Mutating a nanobody against a DUF1993 domain-containing protein

The target, a DUF1993 domain-containing protein from Gammaproteobacteria, has the sequence: MIELQPLLLRYLQQLIQLLEKIPEECFQASLAPDMFSLAEQARIASNYSLRLYCPLIRQPVPQFDQQELSKSALLQEVSQRRDYLRRQPAVTELSDARRINERAGFADLELSEPHFIQHYGLPNFFFHLSMVYAIARQHGVALSKADFDGYHDYPGGFSFIQPGSDE

The starting binder is a nanobody with the sequence: DVQLQASGGGSVQAGGSLRLSCVASQNVSIFSFLGWYRQVPGSQRERVALILDGRATYAGSVEGRFTISRDNAKNSIYLQMNNLKPEDSAVYYCRAWRRDDYWGQGTQVTVSS

Co-folded model of the target and the binder:
Amino acid sequence: MIELQPLLLRYLQQLIQLLEKIPEECFQASLAPDMFSLAEQARIASNYSLRLYCPLIRQPVPQFDQQELSKSALLQEVSQRRDYLRRQPAVTELSDARRINERAGFADLELSEPHFIQHYGLPNFFFHLSMVYAIARQHGVALSKADFDGYHDYPGGFSFIQPGSDE
Amino acid sequence: DVQLQASGGGSVQAGGSLRLSCVASQNVSIFSFLGWYRQVPGSQRERVALILDGRATYAGSVEGRFTISRDNAKNSIYLQMNNLKPEDSAVYYCRAWRRDDYWGQGTQVTVSS
């Protein structure tokens, strides 16, 4: 028995909460000039949640991309993906015999359902979620691991590294 | 705490130029982004120009006419406004952000036809 749907729903909700805390101006920031912006990372992450799930329930991936990558548009499209996913049937097991075809950049992949989920889909989902968090933190947004996973708890103003003698 | 002091507004005829200045009480290099915004009474404040990740971006209505810059030695950011139009008339606000949000008090720009 697998809990893929609850996992995806949890982290889509965390993504919404992260985006709510990030100033609109930071949505265009990136870690490097040739990397996706924070906003693009968020869209890609939320898209992966459906790209993971829809093949398992034999449904096409619905299109929720808004025309813009503004804060309000992203919050809307991520919420729409979460609401769509919430209404889908549960997946209780993965088939070793069924193969999923996936285009990864310029590579064409053919993977069993467990391999597709565990070795491709979930790692990419979390990669892009982590990029949203990292870009925001680099720009001084007040986030902690609690905002990322919803499990950690820290006192207000907590720091692992005491500010004081630095510059 | 950071204080921002905006200046350089005034009245000018269409086609004219103005240079807005915003002096910070601390080093402007510490901020994640710096910007100029404007507001006409009865409207929401709109972003005019932004410096983020070392890059300047502009609202489409001012691109090619306005230039944002900063001078770290003077703790200042500037908005050079050329070829001004009556629709550029507004109160202009500078902004600096890093964890906290800091705004200047505004400076009025009035462009007559």

Residues are numbered sequentially along each chain, not by an antibody scheme. All structures are computer models, and the binding outcomes are predictions drawn from them, not measurements.

The site joins two stretches of target helix and loop, Pro23 to Ser30 and Gln138 to Val141. Binder Tyr37, Arg47, Leu50 and Arg95 surround target Glu25, while binder Ser32 and Asp53 meet target His139. Binder Phe33, Leu52 and Trp97 supply nonpolar packing. Each design is made from, and compared with, the best so far, called the parent sequence.

In the Thr57Leu design, the predicted interaction with the target is strengthened. Threonine at this position in the binder's CDR2 loop only grazes target Gln28, whereas leucine packs against it, probably because its larger hydrocarbon surface covers the glutamine's methylene groups. The gain comes although binder Arg47 loses its salt bridge to target Glu25. Leu57 is carried forward.

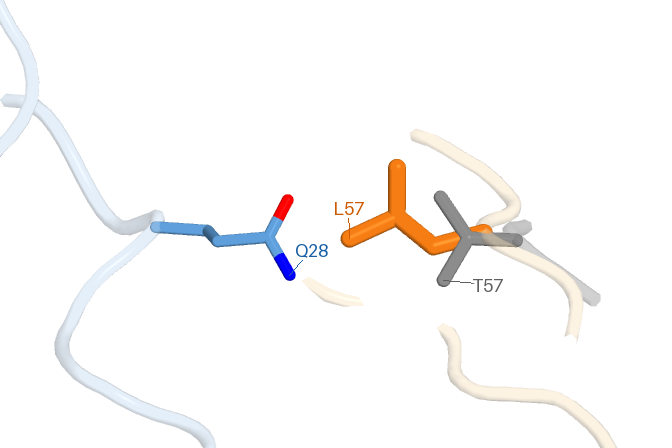
Thr57Leu beside target Gln28, with the old side chain gray, the new one orange and the target blue. Only one of the repeated predictions is pictured each time, with dashes for its possible hydrogen bonds; the text goes by what most predictions agree on, which may be fewer bonds.

For Leu57Asn+Arg98Asn, predicted affinity is far lower than that of the parent sequence. Asn57 trades packing against target Gln28 for a hydrogen bond, and binder Arg55 loses its bond to that residue's backbone. In CDR3, Asn98 gives up the arginine's hydrogen bond to the target Gln138 backbone and its packing against target Gly140, which binder Arg99 takes over. Either mutation could be responsible, and neither is kept.

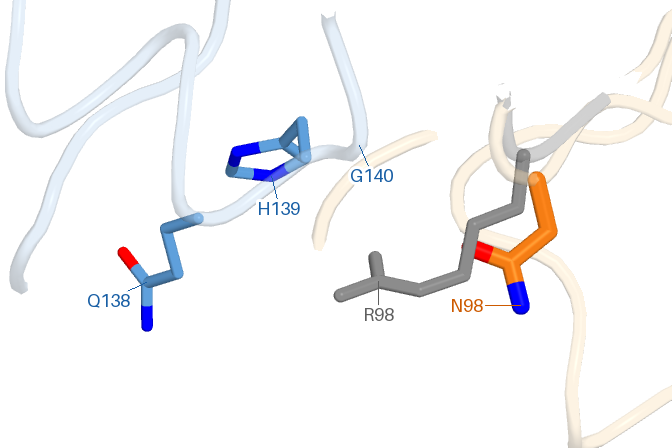
Arg98Asn with target Gln138, His139 and Gly140.

Carrying Leu52Phe+Asp53Ser, the modeled complex appears much less stable. In the parent's CDR2, Leu52 lies against target Gln28 and Ala29, while Asp53 touches target Ala29 and hydrogen-bonds to target His139 and the Ser30 backbone. Serine may be too short to span that gap, or phenylalanine too bulky, but the design cannot be placed reliably enough to tell.

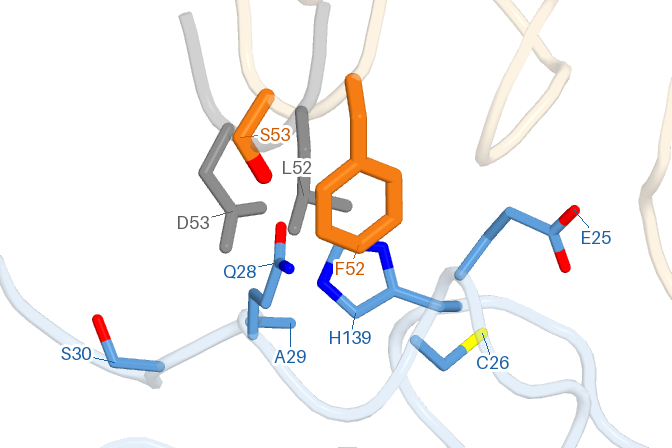
Leu52Phe+Asp53Ser with target Gln28, Ala29, Ser30 and His139.

Once Arg55His+Arg98Gln is introduced, the nanobody is expected to bind far more weakly. The arginines hydrogen-bond to the target backbone at Gln28 and Gln138, respectively. Their shorter replacements may not reach, although the new binding geometry is uncertain.

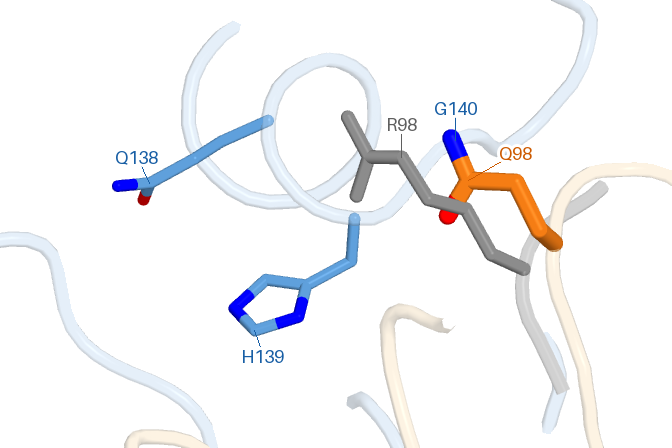
Arg98Gln with target Gln138, His139 and Gly140.

Under Asp53Gly, predicted affinity drops sharply, and the model finds no convincing binding arrangement. Glycine has no side chain to link target Ser30 and His139, and it may also loosen CDR2. Because this mutation stands alone, the loss can be assigned to position 53.

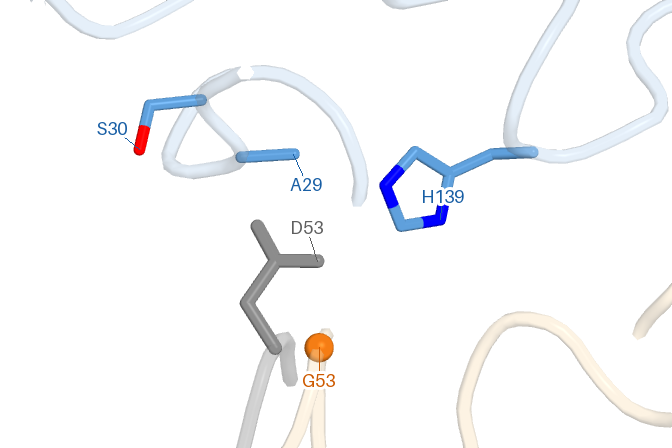
Asp53Gly with target Ala29, Ser30 and His139.

Leu57Asp is predicted to impair binding. The short, charged aspartate makes no lasting contact where leucine rests against target Gln28, and binder Arg55 again loses its hydrogen bond to that residue's backbone. Leucine may therefore help steady the nearby arginine, and it stays.

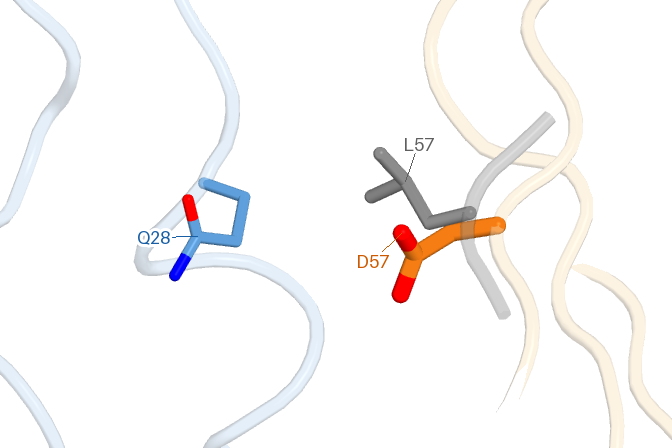
Leu57Asp beside target Gln28.

In the Phe33Tyr+Leu52Phe design, the computed interaction is greatly weakened. In the parent sequence, Phe33 of CDR1 covers target Glu25 and Cys26, and Leu52 covers target Gln28 and Ala29. Both replacements are larger, so crowding is plausible, but there is no dependable structure to confirm it.

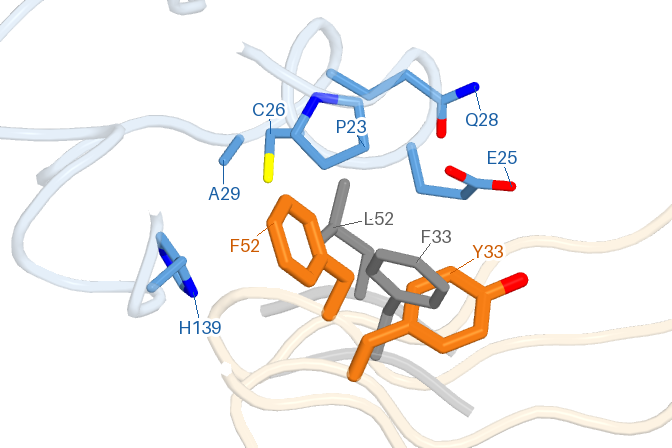
Phe33Tyr+Leu52Phe with target Glu25, Cys26, Gln28 and Ala29.

For Leu50Glu+Asp53Trp, predicted affinity is much lower, and the binder's placement is unresolved. Leu50 of CDR2 rests against target Glu25, so glutamate here would bring like charges together. Tryptophan, meanwhile, puts a bulky ring where aspartate bonds to target Ser30 and His139. The two effects cannot be separated.

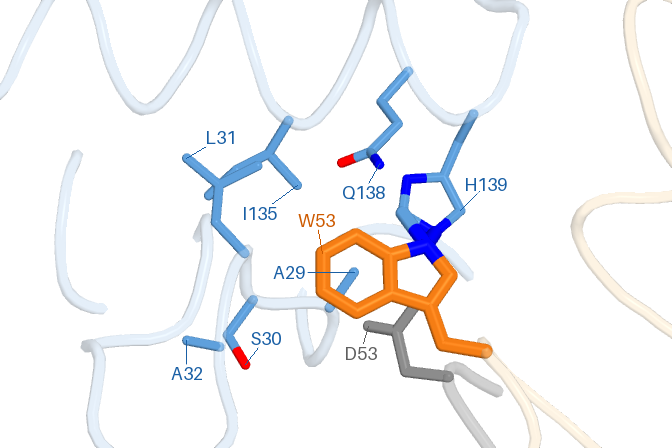
Asp53Trp with nearby target residues, including Ala29, Ser30 and His139.

Carrying Leu57Glu, the modeled complex appears less stable than that of the parent sequence. Glutamate is longer than aspartate yet only brushes target Gln28, and a new backbone hydrogen bond between binder Arg99 and target Gly140 does not compensate. Leucine's advantage thus seems to lie in nonpolar surface rather than length alone.

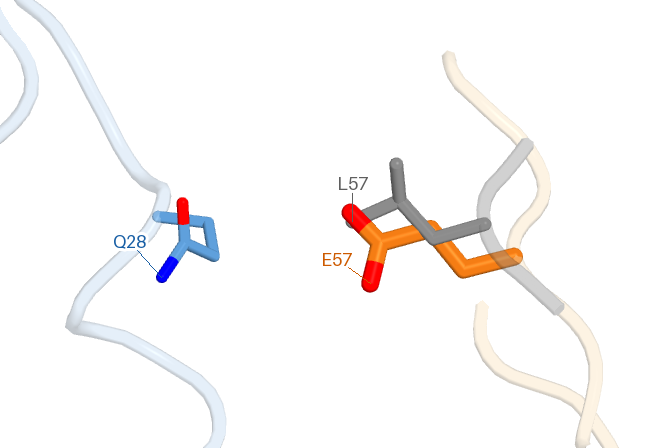
Leu57Glu beside target Gln28.

Once Phe33Arg+Arg55His is introduced, the nanobody becomes a far weaker binder in the prediction. Arg33 could in principle pair with target Glu25, but it replaces a ring that lies against target Glu25 and Cys26. His55 may also forfeit the bond to the target Gln28 backbone. The new contacts are too uncertain to decide between these explanations.

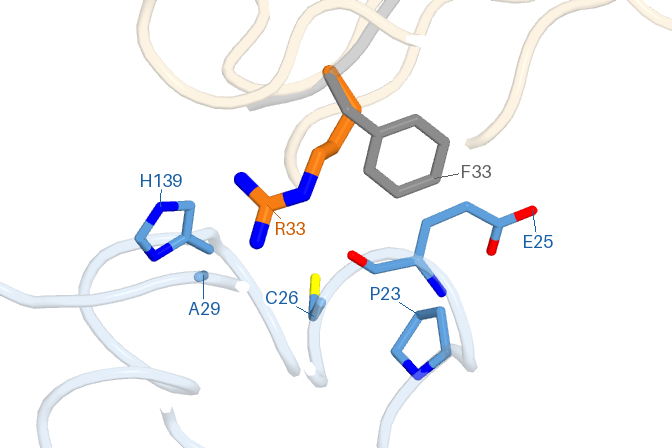
Phe33Arg, laid onto the earlier design's pose, with target Pro23, Glu25 and Cys26.

Under Val28Ile+Arg99Gly, predicted affinity goes up. Binder position 28, in CDR1, makes no persistent target contact as either residue. In CDR3, Arg99 only skims target Gly140 and Ala142, and Gly99 still skims Gly140. Elsewhere, binder Trp97 gains packing against target Cys26, while binder Arg98 loses its packing against target Gly140. Glycine may let the loop settle differently, but the direct contacts do not explain the gain, and neither mutation can be credited alone. Both enter the parent sequence.

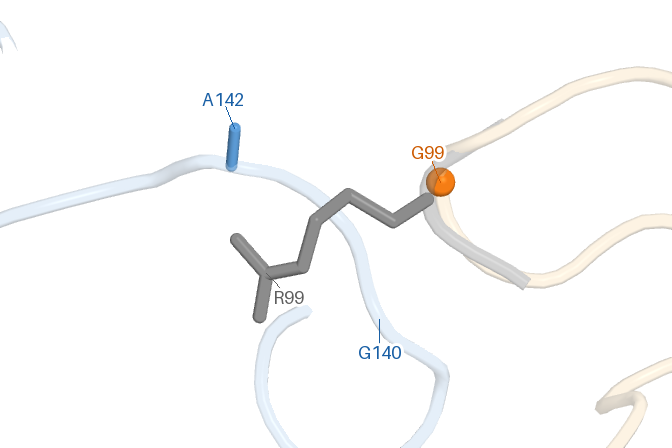
Arg99Gly with target Gly140 and Ala142.

Asp53Asn is predicted to impair binding severely. Asparagine keeps the packing against target Ala29 and the hydrogen bond to the target Ser30 backbone, but loses the bond to target His139. Since the amide is nearly the same size as the acid, the histidine appears to favor a negatively charged partner.

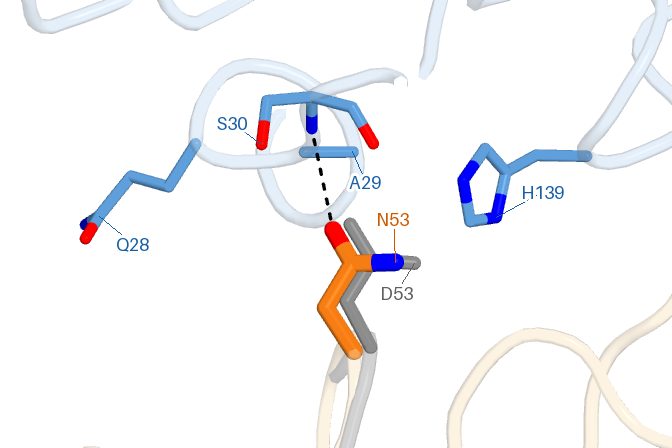
Asp53Asn with target Gln28, Ala29, Ser30 and His139.

In the Trp97Gln design, the predicted interaction is much weaker, with no trustworthy bound structure. The parent's CDR3 tryptophan spreads across target Pro23, Cys26, Gly140 and Val141, touching both stretches of the site. A flexible, polar glutamine is probably a poor cover for this largely nonpolar patch.

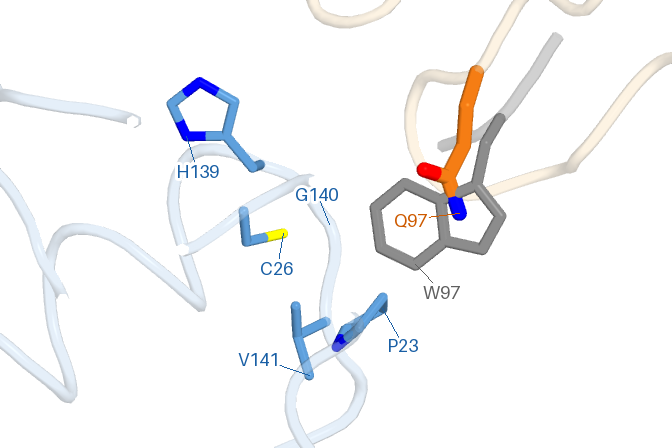
Trp97Gln with target Pro23, Cys26, Gly140 and Val141.

For Trp97Tyr, computed affinity is lower than that of the parent sequence. Tyrosine still meets target Pro23 but no longer packs against target Cys26, Gly140 or Val141. An aromatic ring alone seems insufficient without the breadth of the indole.

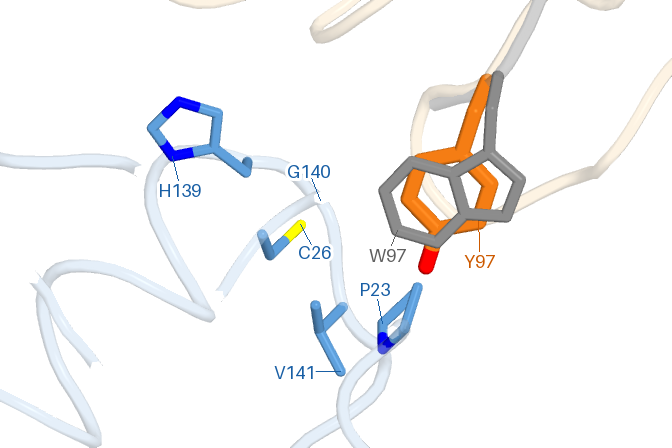
Trp97Tyr with target Pro23, Cys26, Gly140 and Val141.

Carrying Ser32Ala+Arg95Asn, the modeled complex appears far less stable, and its geometry is in doubt. Ser32 of CDR1 touches target His139 and hydrogen-bonds to its backbone, while Arg95 of CDR3 forms a salt bridge with target Glu25. Alanine lacks the hydroxyl and asparagine the charge, and either loss could account for the result.

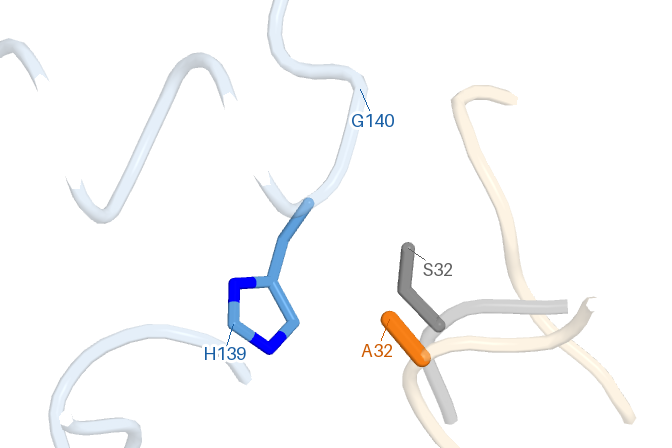
Ser32Ala with target His139 and Gly140.

Once Leu50Arg+Leu57Arg is introduced, binding is expected to be much weaker. The leucines lie against target Glu25 and Gln28, respectively. Although arginine could complement either partner, long charged chains may fit poorly here, especially with binder Arg95 already beside target Glu25. The model offers no reliable contacts to test this idea.

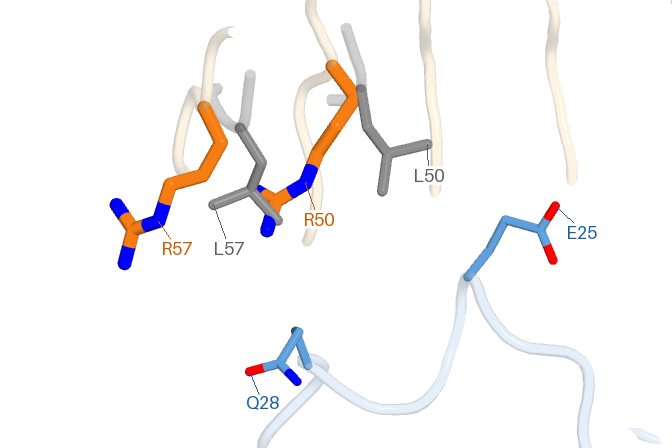
Leu50Arg+Leu57Arg with target Glu25 and Gln28.

Under Trp97Phe, predicted affinity falls steeply. Phenylalanine retains packing against target Pro23 and Val141 but loses it at Cys26 and Gly140, while binder Gly99 gains a backbone hydrogen bond to target Gly140. Reduced coverage again seems the likely cause, though the contacts do not explain why phenylalanine fares worse than tyrosine.

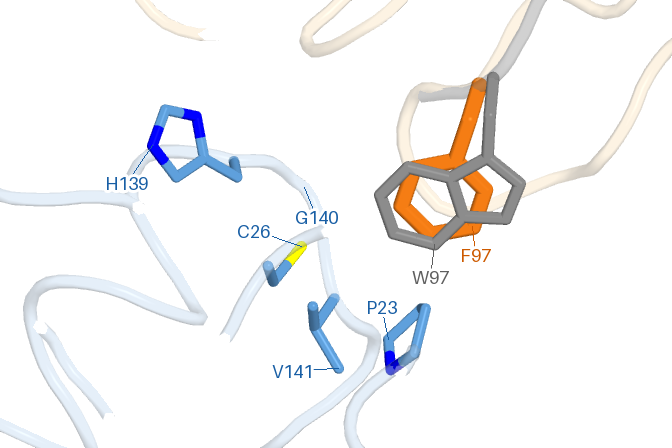
Trp97Phe with target Pro23, Cys26, Gly140 and Val141.

The best design overall is Val28Ile+Thr57Leu+Arg99Gly. It is predicted to bind far better than the starting nanobody, and its interface is modeled with moderate confidence.

Its sequence is: DVQLQASGGGSVQAGGSLRLSCVASQNISIFSFLGWYRQVPGSQRERVALILDGRALYAGSVEGRFTISRDNAKNSIYLQMNNLKPEDSAVYYCRAWRGDDYWGQGTQVTVSS

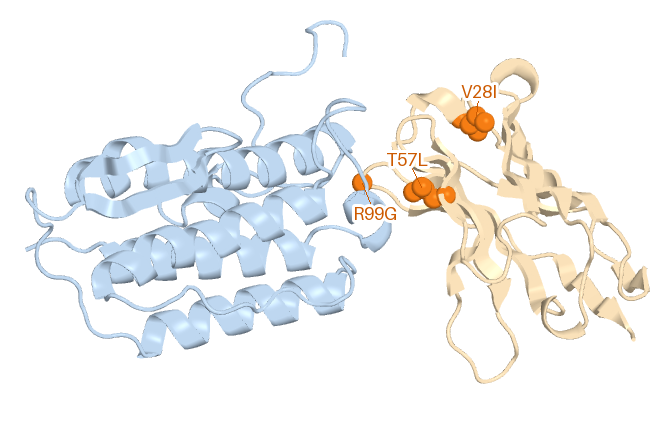
The final complex, with the target pale blue, the binder pale orange and the mutated side chains as orange spheres.

Against this target, the predictions most clearly favor a broad tryptophan at binder position 97 over the target's Pro23, Cys26, Gly140 and Val141, an aspartate at 53 linking target Ser30 and His139, and a nonpolar leucine at 57 against target Gln28. Binder Ile28 and Gly99 are favored as a pair.

On the weaker evidence of double mutations, they also favor keeping the binder's Phe33, Leu50 and Leu52 for packing, Arg95 for the salt bridge to target Glu25, and Ser32, Arg55 and Arg98 for hydrogen bonds to the target backbone. They disfavor smaller side chains at 97, loss of the carboxylate at 53, acids at 57 and, more tentatively, added bulk or charge at 33, 50 and 52.